The target is a RidA family protein.

Target sequence: MSTTKAPTLAVVKQDDSSLRVLQPSGWPMPKGYANGISAEGRIVVTGGVIGWDAEEKLAEGFVAQVRQALQNIAAILTEGGARPEHLVRLTWYVVDMDEYLGNLKELGKIYREIFGSHYPAMALVQVVRLVEKAARVEIEATAVVPR

Starting minibinder sequence: DDDSEYDGMSDEELISYAKTLTNLMKSGIKLGSPEAKELIAWTMRRARRLAKKNKEAAAALKKLEKEVAKQ

Every structure and binding outcome here comes from prediction, not measurement.

## Mutant 1: G8R

Is the G8R mutant expected to bind the target worse than the starting design?

Prediction: No, about equally. Binder G8, in helix 1, only grazes target E85 and H118. With arginine there, the binder shifts its position, but the new side chain finds no lasting partner. The starting design remains the reference, the best design so far, on which each mutant is built.

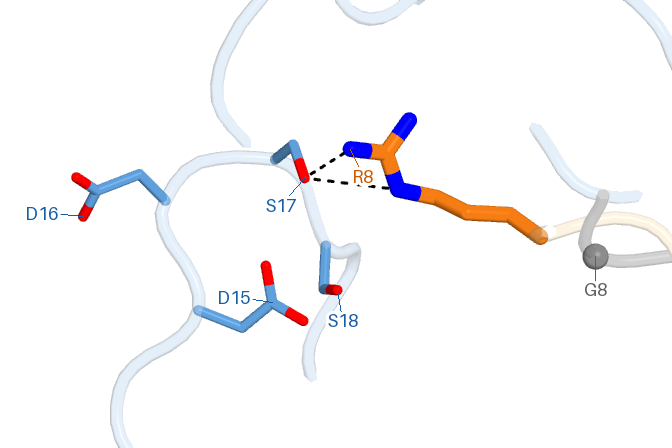
G8R near target D15, D16, S17 and S18, with the old side chain gray, the new one orange and target residues blue. The close-ups each come from a single predicted structure, whose polar contacts are dashed; only those that persist from model to model count as bonds in the text.

## Mutant 2: L31M and L39F

Is the mutant with L31M and L39F predicted to be the better binder?

Prediction: No, predicted worse. In the reference, binder loop residue L31 rests against target A75, T78 and E79, while L39 in helix 2 meets target T78, G81 and R83. The mutant cannot be placed reliably on the target. The longer methionine or bulkier phenylalanine may fit poorly, but their effects cannot be separated.

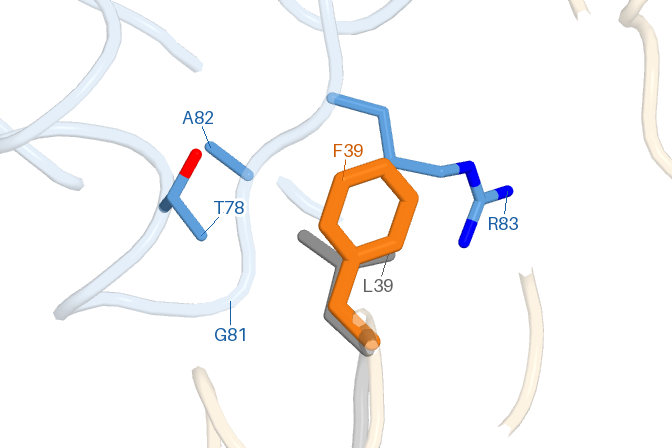
L39F beside target T78, G81, A82 and R83.

## Mutant 3: L39G

How does the binder with L39G compare with the reference?

Prediction: It probably matches the reference. Glycine gives up the leucine's packing against target T78, G81 and R83, while binder E13 gains a hydrogen bond to target S117. Either that packing contributes little or the new bond offsets its loss. The reference keeps L39.

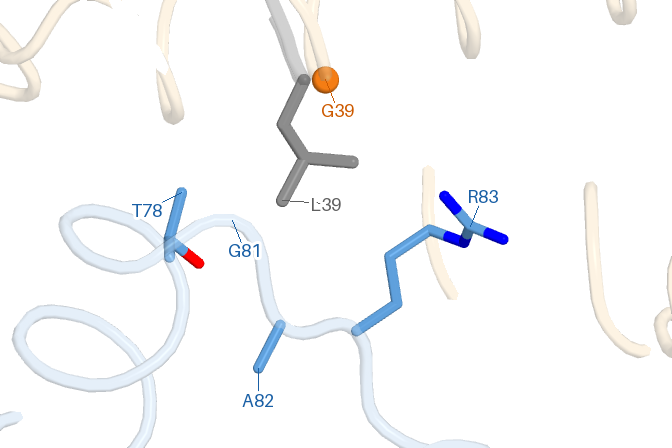
L39G with target T78, G81, A82 and R83.

## Mutant 4: D7F

Is predicted binding preserved, improved or reduced following D7F?

Prediction: Preserved. Binder D7 lies in a loop and brushes target D16, R83 and E85; phenylalanine brushes only E85. The binder moves, and its E13 gains a hydrogen bond to target S117, without a clear benefit. The ring seems to find little surface to cover, and the reference stands.

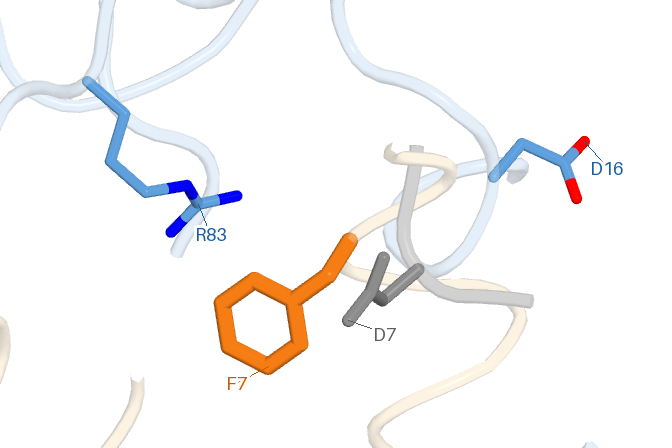
D7F near target D16 and R83.

## Mutant 5: Y17L and E35A

Would the mutant with Y17L and E35A be expected to bind more weakly than the reference, or more strongly?

Prediction: Far more weakly, most likely. Binder Y17, in helix 1, hydrogen-bonds to target T78 and lies against P84. Binder E35, in helix 2, covers target G80 and G81. Both replacements shorten a side chain and remove a polar group, and no trustworthy complex emerges. This pair alone does not show which loss matters.

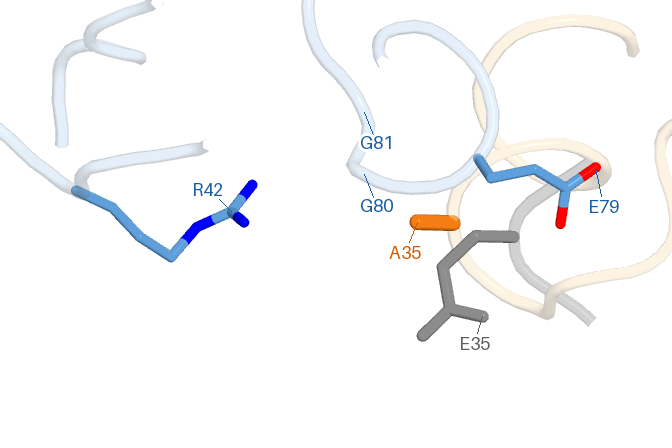
E35A with target R42, E79, G80 and G81.

## Mutant 6: S33T

Would S33T make the binder better?

Prediction: Probably not; it looks unchanged. Binder loop residue S33 sits against target E79 and hydrogen-bonds to it through both backbone and side chain. Threonine retains the hydroxyl and all these interactions, and its extra methyl group appears to add nothing. The starting design is still the reference.

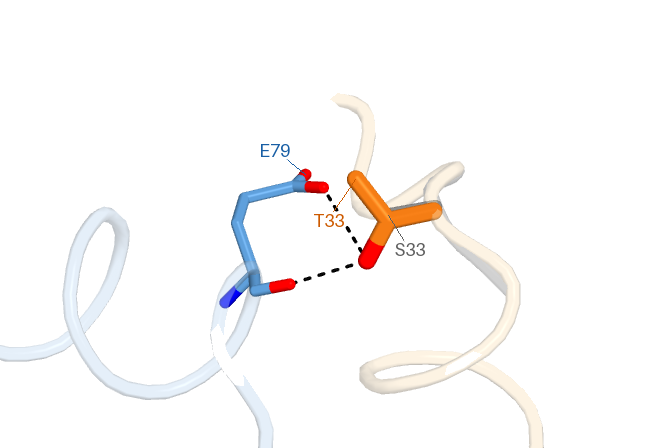
S33T beside target E79, with the old binder overlaid on the new pose.

## Mutant 7: M9E

Is the M9E mutant expected to bind the target worse?

Prediction: No, better. Binder M9, in helix 1, leans on target R83 and E85, whereas glutamate only skims target K13. The binder settles differently: its Y17 gains packing against target R83, and its L31 loses contact with target E79. A negative charge near the lysine may help, as may the new placement, but the contacts do not settle the cause. M9E is carried forward in the new reference.

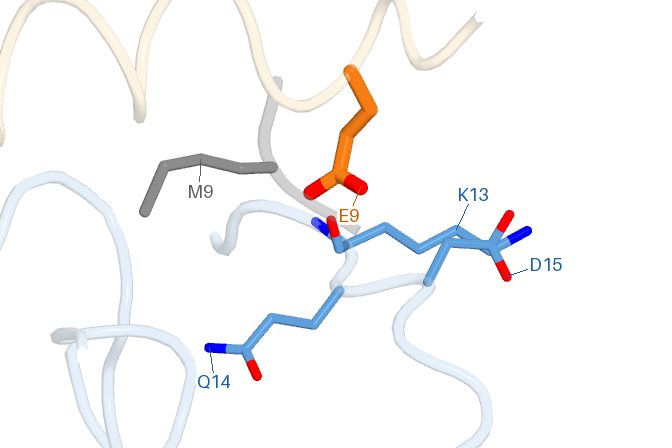
M9E near target K13, Q14 and D15, with the old binder overlaid on the new pose.

## Mutant 8: Y17L

Is the Y17L mutant predicted to be the better binder here?

Prediction: No, predicted far worse. Binder Y17 now lies against target R83 and P84 and hydrogen-bonds to T78. With leucine as the only change, there is no dependable bound arrangement. Hydrophobicity alone seems insufficient: a short, branched side chain probably cannot cover this target surface as a flat ring does.

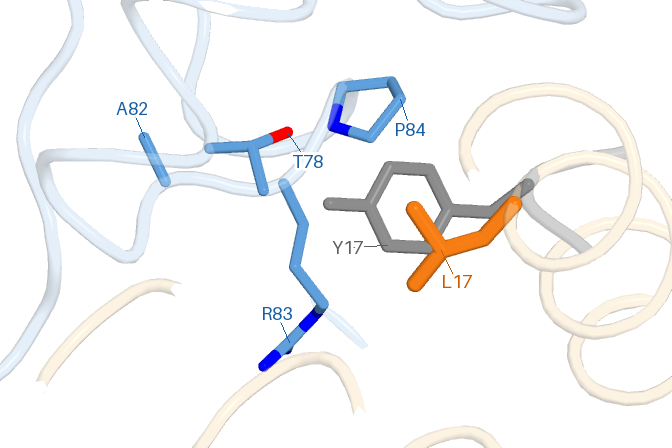
Y17L with target T78, A82, R83 and P84.

## Mutant 9: Y17R

How does Y17R affect the binder compared with the reference?

Prediction: It probably underperforms the reference by a wide margin. Arginine has ample reach, but lacks the aromatic ring that meets target R83 and P84, and could bring positive charge close to R83. These explanations are inferences, since the mutant's position on the target is uncertain.

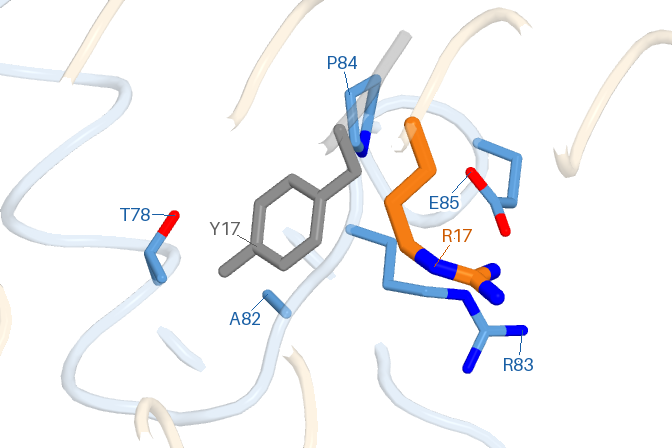
Y17R among target T78, A82, R83, P84 and E85.

## Mutant 10: L31F and L39F

Is predicted binding preserved, improved or reduced following L31F and L39F?

Prediction: Greatly reduced. Binder L31 contacts target A75 and T78, and binder L39 contacts target T78, G81, A82 and R83. With both enlarged, no convincing complex forms in the model. Since glycine is tolerated at binder position 39, crowding is a plausible cause, though either ring could be responsible.

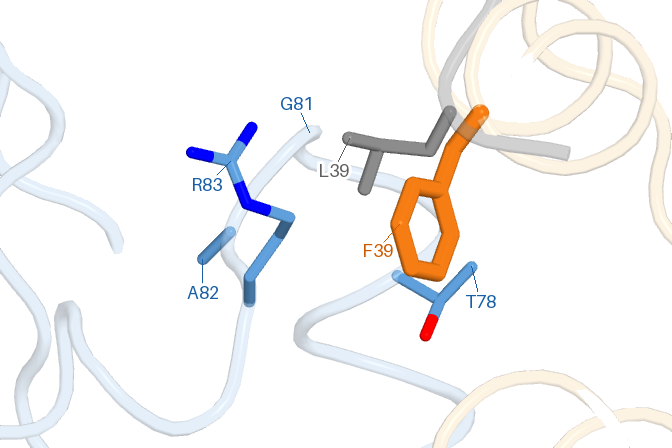
L39F alongside target T78, G81, A82 and R83.

## Mutant 11: E13T and E35N

Would E13T with E35N make predicted binding weaker or stronger?

Prediction: Probably neither; roughly equal. In helix 1, binder E13 now only lightly touches target S117 and H118, and threonine packs against H118. In helix 2, binder N35 covers target G80 and G81 just as glutamate does. Neither negative charge appears essential. The M9E design remains the reference.

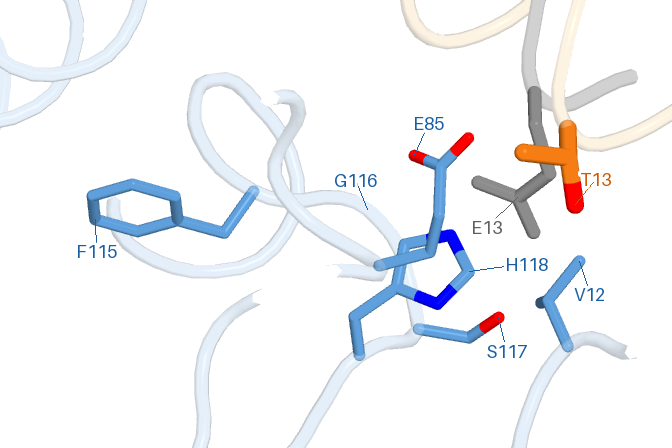
E13T with target V12, E85, F115, G116, S117 and H118.

## Mutant 12: T20K

Would T20K make the binder better?

Prediction: Probably not; it looks worse. Binder T20, in helix 1, hydrogen-bonds to the backbone of target E113 and I114, near the end of a helix. Lysine trades these bonds for packing against target I114 and F115. The binder shifts, and its Y17 loses the hydrogen bond to target T78. A short hydroxyl side chain seems to suit this exposed backbone better than a long, charged one.

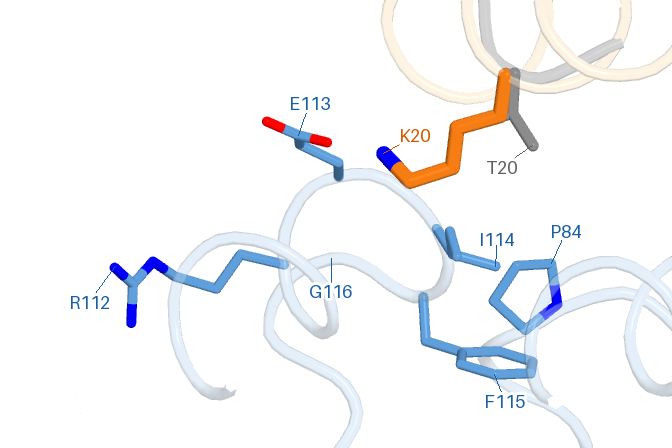
T20K with target P84 and R112 through G116, with the old binder overlaid on the new pose.

## Mutant 13: L31E

Is the L31E mutant expected to bind the target worse?

Prediction: Yes, far worse. Binder L31 covers target A75 and T78, whose methyl groups suit a nonpolar partner. The mutant has no reliable placement. Glutamate would probably have to shed water to occupy this patch, and could be repelled by nearby target E79.

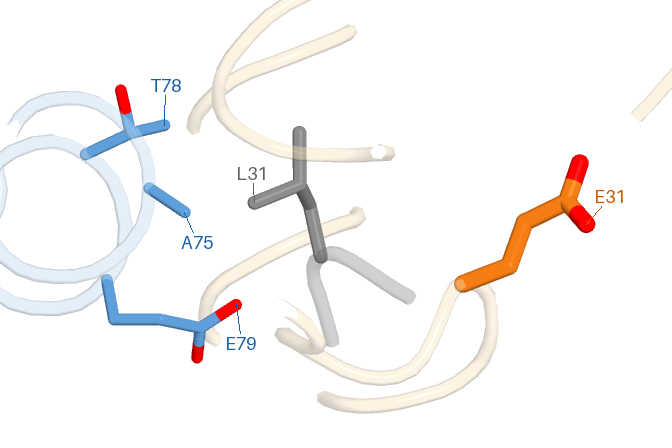
L31E beside target A75, T78 and E79, with the mutant overlaid on the earlier design's pose.

## Mutant 14: E13Q and Y17F

Is the mutant with E13Q and Y17F predicted to be the better binder?

Prediction: Yes, predicted far better. Where binder E13 merely grazes target S117 and H118, Q13 packs against target E85 and G116 and hydrogen-bonds to the backbone of F115 and S117 and to the S117 side chain. Unlike glutamate, its neutral amide can donate as well as accept hydrogen bonds, and should avoid repulsion from target E85.

Binder F17 loses the hydrogen bond to target T78 but keeps its ring against target R83 and P84, suggesting that the ring matters more than the hydroxyl. Neither replacement is tested alone, so the gain belongs to the pair. Both join M9E in the new reference.

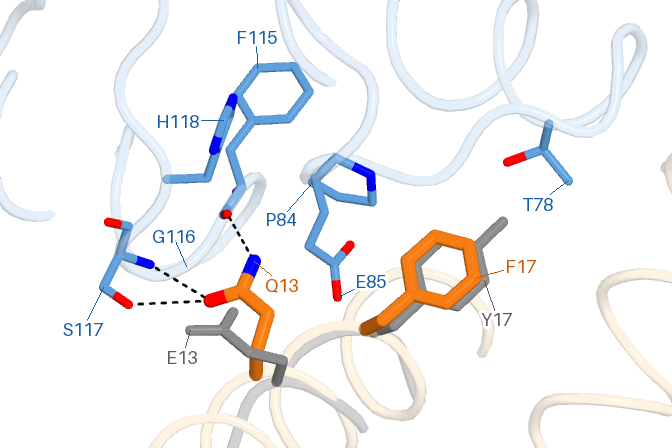
E13Q and Y17F with target T78, P84, E85 and F115 through H118.

## Mutant 15: D1L and R46K

How does the binder with D1L and R46K fare against the reference?

Prediction: It probably matches the reference. Binder position 1, at the chain's start, and position 46, in helix 2, make no persistent target contact before or after. Binder W42 picks up packing against target Q14, with no evident advantage. Neither replacement is kept.

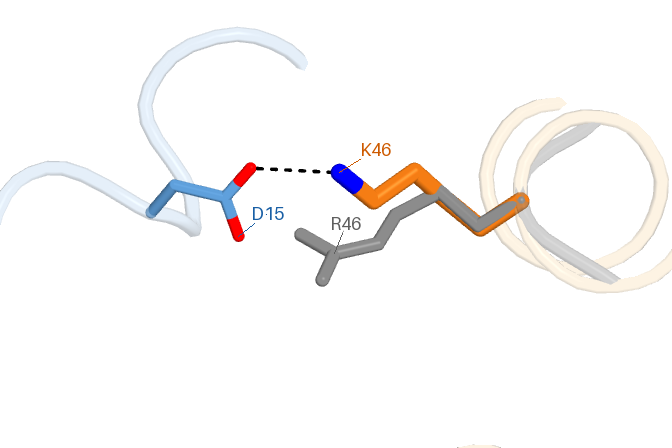
R46K and target D15, with the old binder overlaid on the new pose.

## Mutant 16: D7R and A36V

Is predicted binding preserved, improved or reduced following D7R and A36V?

Prediction: Sharply reduced. Binder loop residue D7 has no stable target partner in the reference, whereas A36, in helix 2, sits against target T78 and E79. The mutant's binding geometry is unresolved. Branched valine may be too large for the alanine's space, though the charge reversal at position 7 cannot be ruled out.

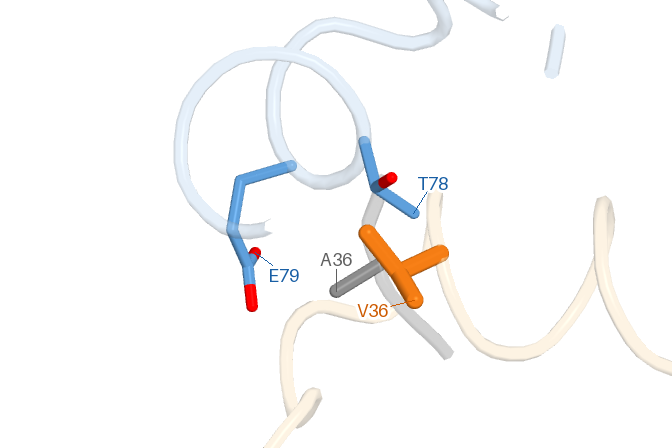
A36V beside target T78 and E79.

## Mutant 17: S16N and M25Y

Would S16N with M25Y make predicted binding weaker or stronger?

Prediction: Stronger, most likely. Both positions lie in binder helix 1. S16 makes glancing contact with target R112, E113, F115 and G116, and asparagine extends this to I114. Binder position 25 has no sustained target contact as methionine or tyrosine. Elsewhere, binder L31 regains its packing against target E79. These small changes do not clearly explain the gain or assign it to either replacement. Both are carried forward.

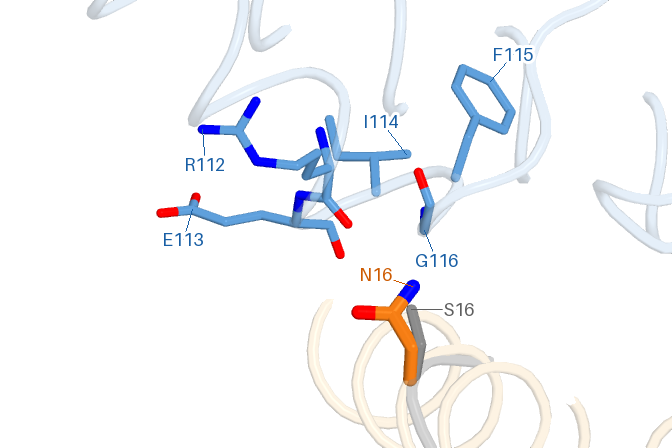
S16N with target R112, E113, I114, F115 and G116.

## What this target wants from a binder

The best design overall carries M9E, E13Q, S16N, Y17F and M25Y. It is predicted to bind far better than the starting design, and its interface is modelled with confidence.

Final sequence: DDDSEYDGESDEQLINFAKTLTNLYKSGIKLGSPEAKELIAWTMRRARRLAKKNKEAAAALKKLEKEVAKQ

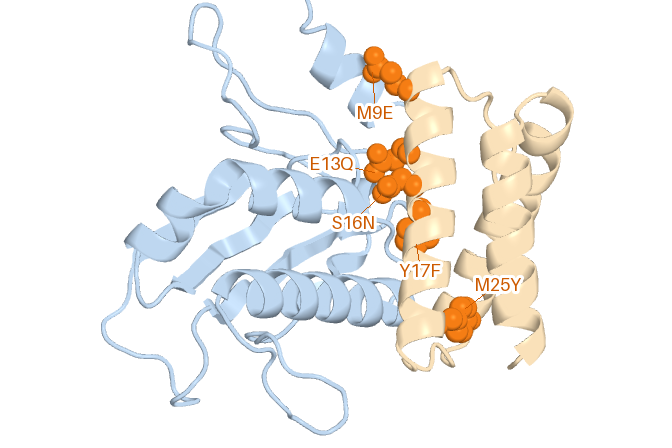
The whole final complex, with the target pale blue, the binder pale orange and side chains that differ from the start as orange spheres.

Along target E113 through S117, where a helix gives way to a loop, the predictions favor neutral polar side chains that can bond to backbone. Binder Q13 and T20 fill this role. Beside target R83 and P84, they favor an aromatic ring at binder position 17, whose hydroxyl appears dispensable, at least alongside Q13. At binder position 9, glutamate is preferred to methionine despite making little contact.

The target helix from Q71 to E79 is covered by nonpolar binder residues L24, I29, L31 and A36. Target E79 also takes hydrogen bonds from the binder's G32 backbone and from position 33, where serine and threonine serve about equally. Binder E35, L39 and W42 cover the adjoining target stretch from G80 to R83, although N35 and G39 are each tolerated.

The predictions argue against leucine or arginine at binder position 17, lysine at 20 and glutamate at 31. Added bulk at binder positions 31, 36 and 39 also looks risky, though that evidence comes only from paired replacements.